# Side-chain variants of a nanobody against a bacterial thioredoxin-like fold protein

The target is a bacterial thioredoxin-like fold domain-containing protein, or possibly one domain of it: MKIQILGMGCSKCHILFNNTQAALQELGLPAELEKVEDFDRIAQAGVLQTPALRVDGKVILSGQTATVERLKSLLADCQSASSPSGNAQAKH

The starting binder is a nanobody (VHH): QLQLVESGGGLVQAGGSLRLSCTASGSTAYEGWFRQGPGKEREFVAVIIVGSGPAYYVDSVKGRFTISRDNAKNTLYLQMNSLKSEDTAVYYCAAVREYGSSEAYWGKGTRVTVSS

In silico complex, binder last:
């Protein structure tokens, strides 16, 4: 799982990065976390609003920060989407 | 308060073409097209830096779609060629007034349906 925080070094960008790092630690989730501050790379990713959270090439959140708890939920959903669980019915 | 108005959506056969337009009510620094397919999340299609800036595309549309601007009309275009059924979506125009802004403005969308 590759995670990018896209933003040009604003205070909201710093908050999102720190909270994402905390969320990954709390989930025990092995991920590559990168801070992307170069505008050409941000534009190439199709990001209009910063800060943005991008997971495996997909923008999940933009123009805002998020709490650690919200980020844990968002990252868990991304993990399910990239490695979808079987559609299990009732188990005995 | 920036307003964006899209037009040009419609029904088209696979392999066909459409041109989307988006007129902005004020100045912008950075504009783009996004789309949301049935049951899918909104995804990036193309962006352009207003003025002399480059354009960027999602890989799935490279070579088929072209973003451009008519600066005199303050109008953004998306020329969509060689359309595929997976291009079916509501297409949204979006803009920010300044680089690095957390606030973006969105149109209400124009529907594109690609039939086989």
């Amino acid at each position: 799982m590759k995670i990018q925080i896209l933003g040009m070094g604003c205070s909201k960008c710093h908050i999102l990065f720190n909270n994402t790092q905390a969320a990954l630690q709390e989930l025990g989730l092995p991920a590559e976390l990168e801070k992307v501050e170069d505008f050409d790379r941000i534009a190439q990713a199709g990001v209009l609003q910063t800060p943005a959270l991008r997971v495996d090439g997909k923008v999940i959140l933009s123009g805002q920060t998020a709490t650690v708890e919200r980020l844990k939920s968002l990252l868990a959903d991304c993990q399910s989407a990239s490695s979808p669980s079987g559609n299990a019915q009732a188990k005995h | 308060q920036l307003q964006l108005v899209e037009s040009g959506g419609g029904l088209v056969q696979a392999g066909g073409s459409l041109r989307l337009s988006c007129t902005a009510s004020g100045s912008t620094a950075y504009e783009g097209w996004f789309r949301q397919g049935p049951g899918k999340e909104r995804e990036f299609v193309a962006v352009i830096i207003v003025g002399s800036g480059p354009a960027y595309y999602v890989d799935s549309v490279k070579g088929r779609f072209t973003i451009s601007r008519d600066n005199a009309k303050n109008t953004l275009y998306l020329q969509m060629n060689s359309l595929k059924s997976e291009d079916t979506a509501v297409y949204y125009c979006a803009a920010v007034r300044e680089y690095g802004s957390s606030e973006a403005y969105w149109g209400k969308g124009t529907r594109v349906t690609v039939s086989s």

Residues are numbered sequentially along each chain, without an antibody numbering scheme. The site centres on a helical stretch of the target, including Phe39, Asp40, Ala43 and Gln44, and the following loop from Gly46 to Thr50. It offers hydrophobic side chains, notably target Phe39 and Leu48, among polar groups available for hydrogen bonding.

All structures and binding outcomes described here come from computation, not measurement. Each step applies mutations to the working design, the best variant up to that point, and is judged against it.

## Tyr30Asp+Tyr99Val

Tyr30Asp+Tyr99Val is expected to reduce affinity greatly. In the starting binder, Tyr30 lies against target Phe39, Ala43, Val47 and Leu48 and hydrogen-bonds to the target Val47 backbone, while Tyr99 also meets target Phe39. The variant cannot be placed reliably. Removing two rings and adding a charge probably suits this hydrophobic patch poorly, although the two effects cannot be separated.

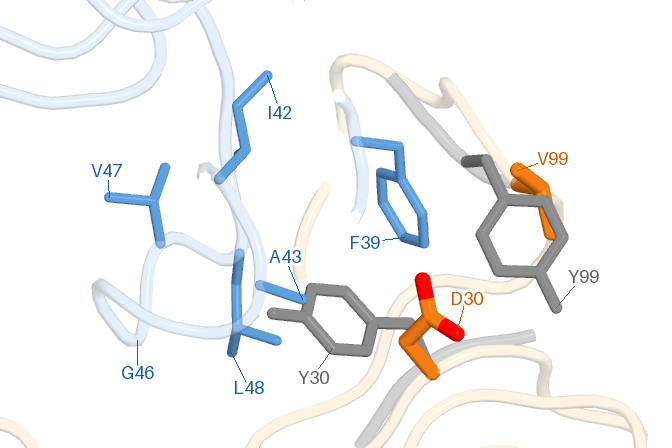
Tyr30Asp+Tyr99Val overlaid on the earlier pose, with old side chains in gray, new ones in orange, and target Phe39, Ala43, Val47 and Leu48 among the residues in blue. Each close-up shows one of several predicted models, with close polar atoms joined by dashes; the text follows the consensus of the predictions, so the two can differ.

## Tyr56Gln

The Tyr56Gln variant is inferior by the score. Binder Tyr56 rests on Ala43 and Gln44 of the target helix, and no dependable pose emerges with glutamine. The amide can still form hydrogen bonds, so the missing ingredient may be the broad face of the ring.

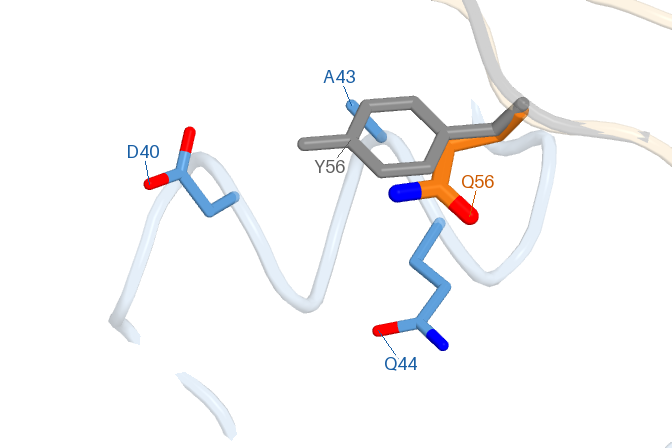
Tyr56Gln superimposed on the earlier pose, beside target Asp40, Ala43 and Gln44.

## Val47Leu+Glu103Ser

Val47Leu+Glu103Ser leaves predicted affinity about the same and is not kept. Leucine contacts target Ala43 as valine does, and serine, like glutamate, only grazes target Gln49. Binder Tyr30 loses target Ala43 and shifts its hydrogen bond from the backbone of target Val47 to that of Leu48, while binder Trp106 gains contact with target Leu48. These changes may offset one another.

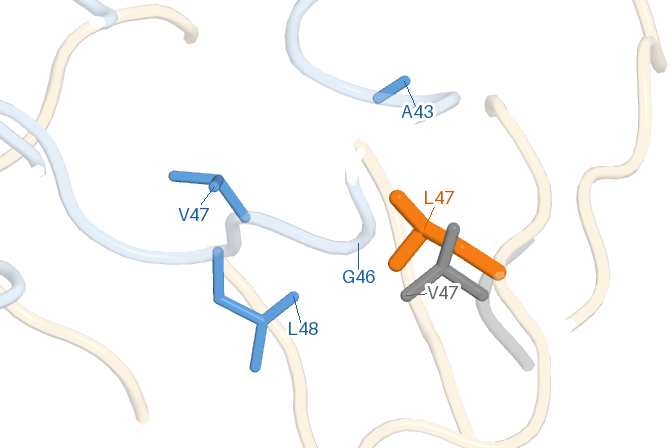
Binder Val47Leu with target Ala43, Gly46, Val47 and Leu48.

## Ser102Asp+Ala104Val

Reduced affinity is expected from Ser102Asp+Ala104Val. Binder Ser102 sits against target Gly63 and bonds through its backbone to target Gln49, which binder Ala104 also touches. Bulk or charge may be hard to accommodate here, but the variant's pose is too uncertain to tell.

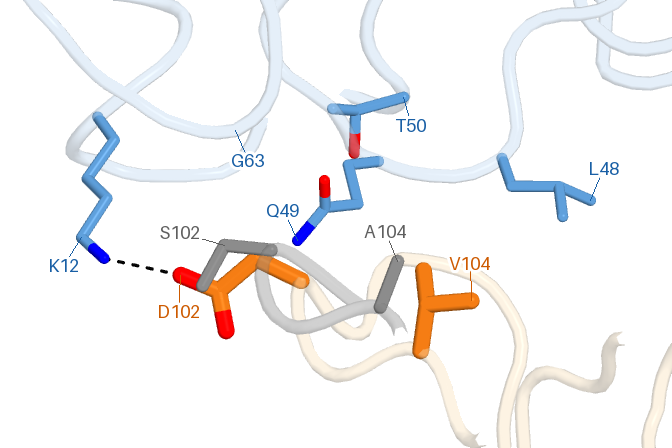
Ser102Asp+Ala104Val with target Lys12, Leu48, Gln49, Thr50 and Gly63.

## Tyr56Ile+Gly100Asp

By the score, Tyr56Ile+Gly100Asp is inferior to the working design. It removes the ring covering target Ala43 and Gln44 and replaces a glycine whose backbone bonds to target Thr50. No reliable complex is predicted. Given the Tyr56Gln result, losing the ring could suffice to explain the decline, leaving the aspartate's effect unknown.

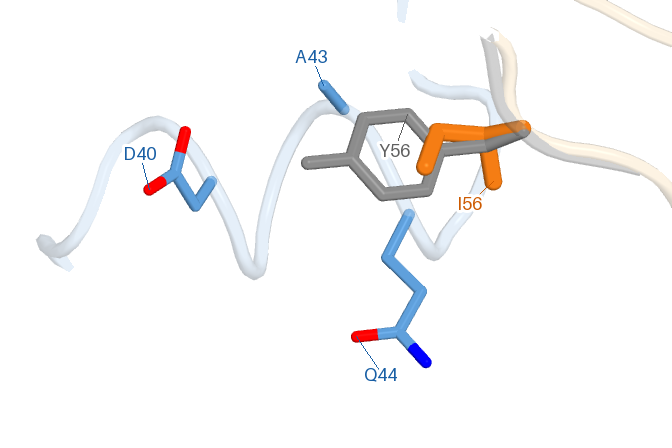
Tyr56Ile laid over the earlier pose, near target Asp40, Ala43 and Gln44.

## Glu103Tyr+Ala104Tyr

Glu103Tyr+Ala104Tyr is far inferior by the score. Both original binder residues meet target Gln49, Ala104 closely and Glu103 only marginally. Two large rings might crowd the target loop, though there is no trustworthy pose to confirm this.

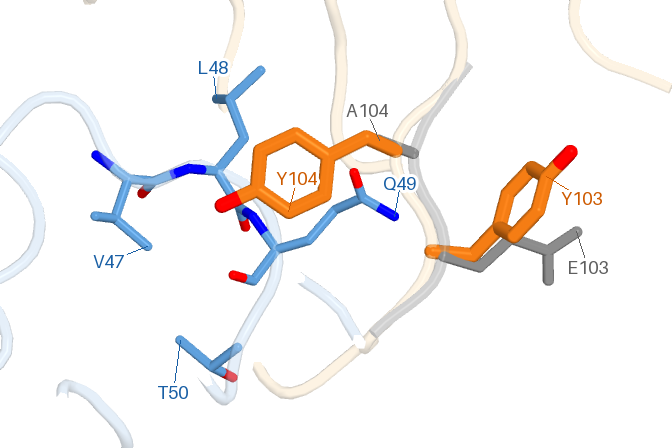
Glu103Tyr+Ala104Tyr overlaid on the earlier pose, with target Val47, Leu48, Gln49 and Thr50.

## Tyr99Met

Tyr99Met is expected to enhance affinity and enters the working design. Both side chains lie against target Phe39, so the contacts alone do not explain the gain. Methionine is flexible, and its sulfur interacts favorably with aromatic rings, which may allow a better fit.

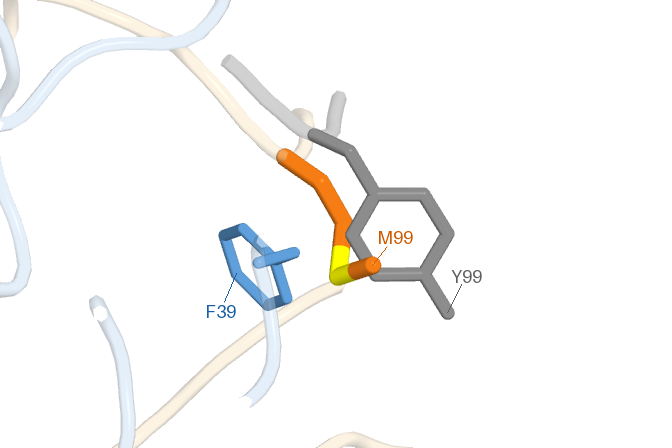
Tyr99Met beside target Phe39.

## Tyr56Met

A large reduction in affinity is expected for Tyr56Met. In the working design, Tyr56 now hydrogen-bonds to target Asp40 as well as covering Ala43 and Gln44, whereas the variant has no well-defined placement. Methionine offers neither a flat ring nor a hydroxyl, a lack it shares with glutamine and isoleucine.

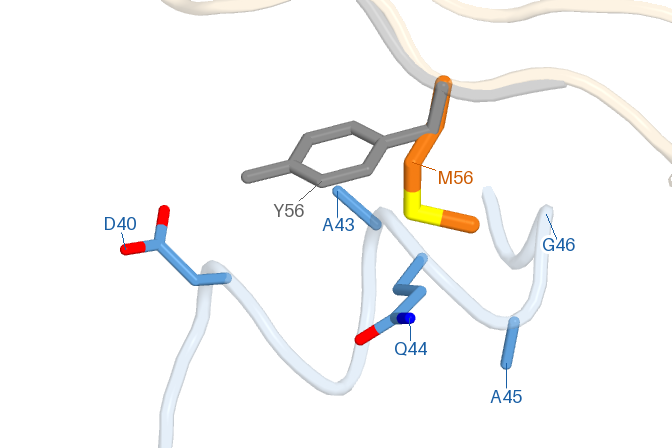
Tyr56Met superimposed on the earlier pose, with target Asp40 and Ala43 through Gly46.

## Glu31Arg+Glu103Gln

The Glu31Arg+Glu103Gln variant proves markedly inferior by the score. Binder Glu31 and Glu103 only brush target Leu48 and Gln49, respectively, and the variant cannot be positioned with confidence, so contacts do not account for the loss. The earlier tolerance of serine at binder position 103 casts suspicion on the charge reversal next to Tyr30, without isolating it.

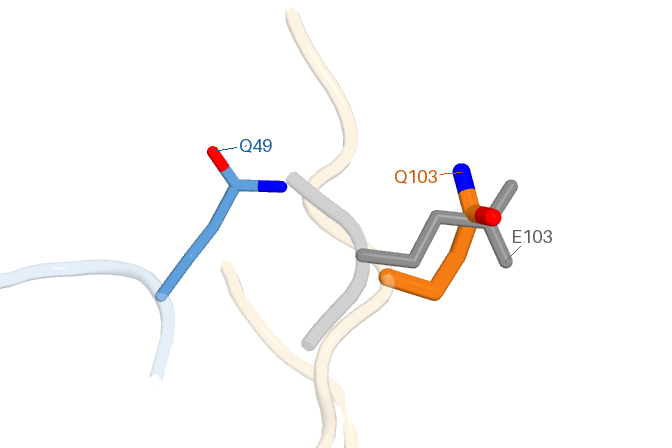
Glu103Gln beside target Gln49.

## Pro54Lys

Pro54Lys is superior by the score and is carried forward with Met99. Proline makes no consistent contact with the target, whereas lysine forms a salt bridge with target Asp40. Its long, positively charged side chain appears to extend the interface to an acidic group on the helix.

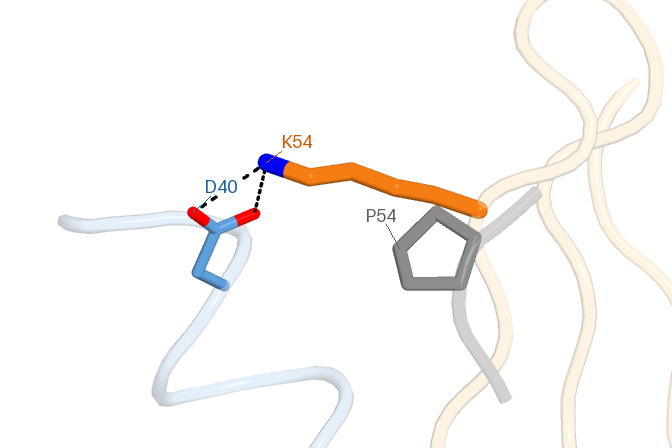
Pro54Lys beside target Asp40.

## Ser101Arg

With Ser101Arg, affinity is expected to fall. Binder Ser101 shares a main-chain hydrogen bond with target Thr50; arginine loses it and only skims target Leu48, Gln49 and Thr50. A larger side chain can disturb a backbone interaction, here perhaps by shifting the binder loop.

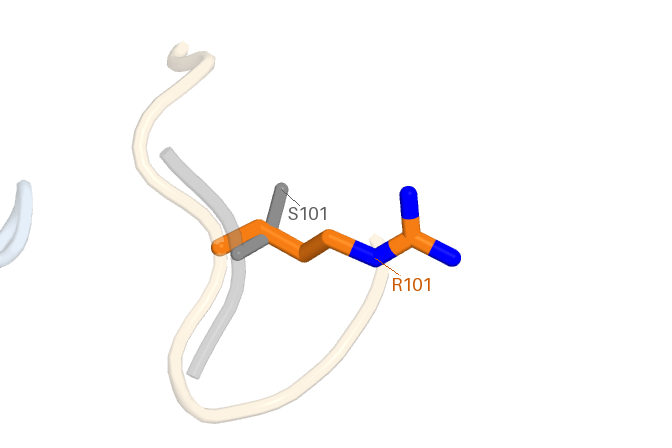
Ser101Arg, with no target residue near enough to be drawn.

## Val96Thr+Gly100Asp

Together, Val96Thr+Gly100Asp are expected to enhance affinity, and both join the working design. Threonine, similar in shape to valine, preserves the contact with target Leu48. Where glycine offers a backbone bond to target Thr50, aspartate hydrogen-bonds to Thr50 and to the backbone of target Met8, and also rests against Met8. Binder Ser101 gains further bonding to target Thr50, and binder Trp106 reaches target Leu48. The aspartate's polar network is a plausible cause, but neither mutation is tested alone.

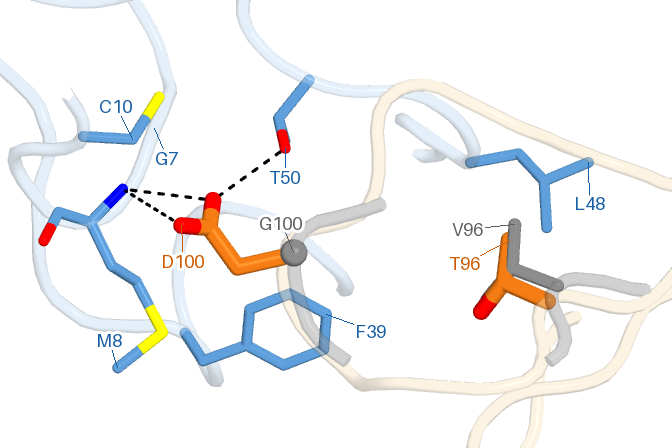
Val96Thr+Gly100Asp with target Gly7, Met8, Cys10, Phe39, Leu48 and Thr50.

## Tyr30Ser

Tyr30Ser is greatly inferior by the score. Serine barely reaches target Phe39 and Leu48 and gives up target Ala43 and Val47, including the backbone hydrogen bond. Binder Trp106 also loses target Leu48. A hydroxyl on so short a side chain apparently cannot substitute for one carried on a ring.

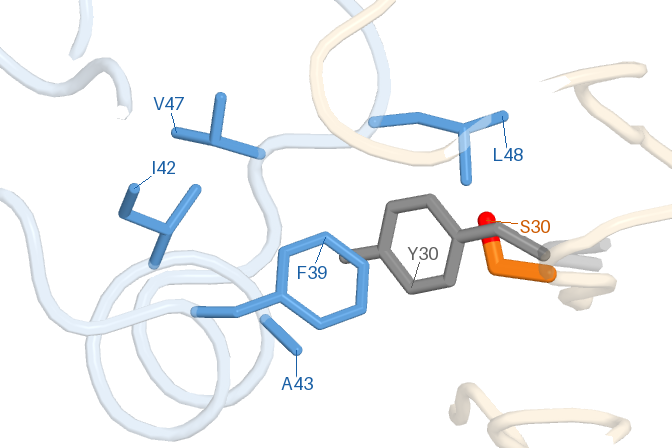
Tyr30Ser with target Phe39, Ile42, Ala43, Val47 and Leu48.

## Tyr30Ile

Tyr30Ile is expected to reduce affinity sharply. Isoleucine retains hydrophobic contact with target Phe39 and Leu48, but not with Ala43 or Val47, and its side chain cannot hydrogen-bond. Binder Asp100 also loses its bond to target Met8, and binder Ser101 part of its bonding to target Thr50, suggesting that the disturbance spreads.

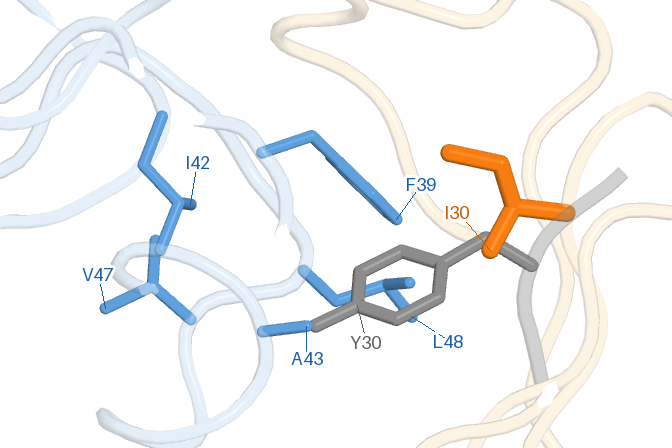
Tyr30Ile among target Phe39, Ile42, Ala43, Val47 and Leu48.

## Lys54Arg

By the score, Lys54Arg is roughly equivalent to the working design, which keeps lysine. Either residue forms the salt bridge with target Asp40, so positive charge and sufficient reach seem to matter more than the shape of the charged group.

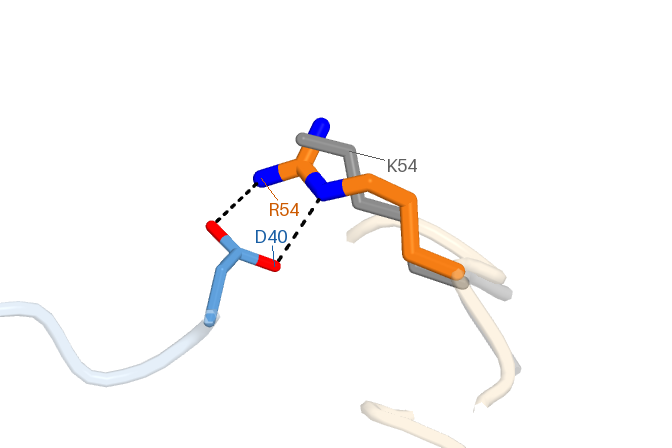
Lys54Arg next to target Asp40.

## Tyr30Ala+Lys54Gln

Much lower affinity is predicted for Tyr30Ala+Lys54Gln. Of the tyrosine's partners, alanine keeps only target Phe39, and neutral glutamine loses the salt bridge to target Asp40 without finding another stable contact. Binder Ala104 and Trp106 both part from target Leu48. A new main-chain bond between binder Ser102 and target Thr50 evidently does not compensate, and both mutations may contribute to the loss.

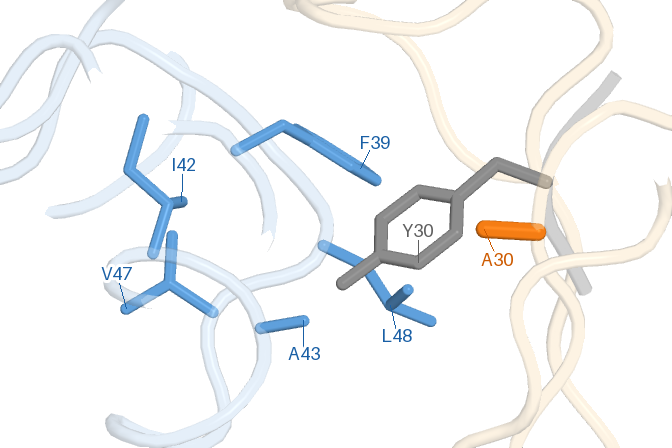
Tyr30Ala with target Phe39, Ile42, Ala43, Val47 and Leu48.

## Tyr30Leu+Met99Phe

The pair Tyr30Leu+Met99Phe is far inferior by the score. Phenylalanine meets target Phe39 as methionine does, while leucine holds only target Phe39 and Leu48. Binder Ile49 picks up target Ala43, but binder Tyr56 separates from target Asp40, and binder Ser102 loses a hydrogen bond to target Lys12.

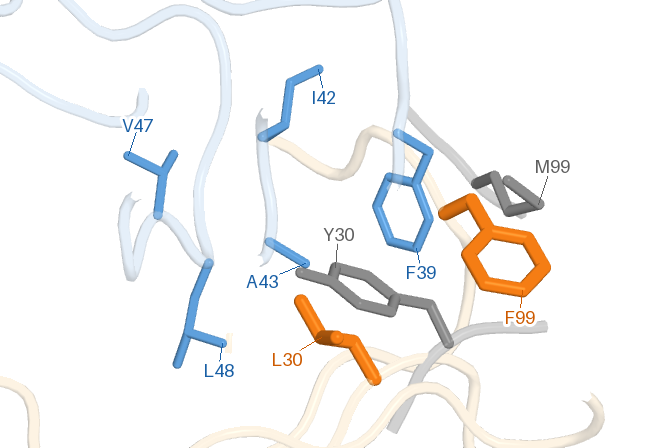
Tyr30Leu+Met99Phe near target Phe39, Ile42, Ala43, Val47 and Leu48.

## Tyr30Leu

On its own, Tyr30Leu is expected to reduce affinity greatly. Leucine again touches target Phe39 and Leu48 but misses Ala43 and the Val47 backbone. As before, binder Ile49 gains target Ala43 and binder Ser102 loses target Lys12. This mutation therefore suffices for a large decline, and the preceding step says little about Met99Phe.

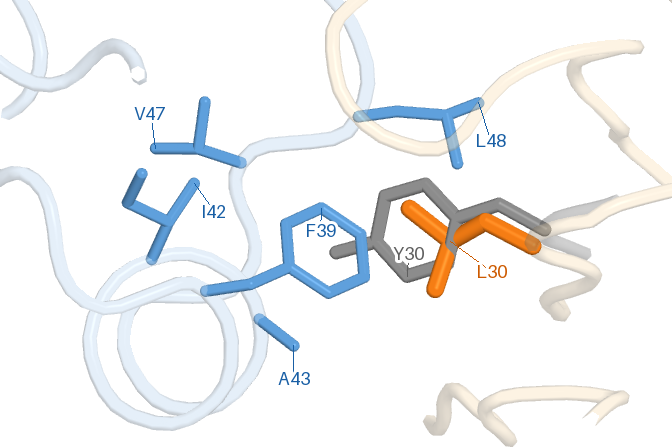
Tyr30Leu with target Phe39, Ile42, Ala43, Val47 and Leu48.

## The resulting design

The best design carries Pro54Lys+Val96Thr+Tyr99Met+Gly100Asp. It is far superior to the start by the score, and its interface is predicted with moderate confidence.

Its sequence is: QLQLVESGGGLVQAGGSLRLSCTASGSTAYEGWFRQGPGKEREFVAVIIVGSGKAYYVDSVKGRFTISRDNAKNTLYLQMNSLKSEDTAVYYCAATREMDSSEAYWGKGTRVTVSS

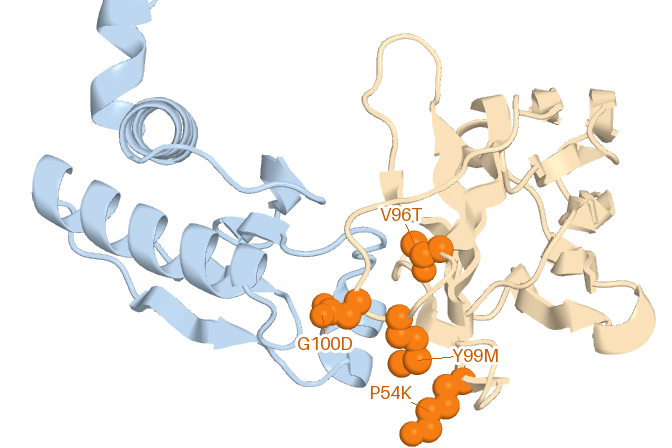
The whole final complex, with the target in pale blue, the binder in pale orange and side chains that differ from the start as orange spheres.

## What the target asks of a binder

The predictions most clearly favor tyrosine at binder positions 30 and 56. Tyr30 spans the hydrophobic patch between target Phe39 and Leu48 while bonding to the loop backbone, and Tyr56 covers the target helix and bonds to its Asp40. Every variant with a small, polar or aliphatic replacement fares worse, although no other aromatic residue is tried to distinguish ring from hydroxyl.

Around these anchors, the models favor lysine or arginine at binder position 54, opposite target Asp40, and methionine over tyrosine at 99, against target Phe39. They also favor binder Thr96 and Asp100 as a pair, the first on target Leu48 and the second bonding to target Met8 and Thr50.

Small side chains appear preferable at binder positions 101, 102 and 104, which run along the target loop, though only position 101 is tested alone. The predictions argue against adding bulk there and, more tentatively, against arginine at binder position 31. Above all, they argue against giving up either anchoring tyrosine.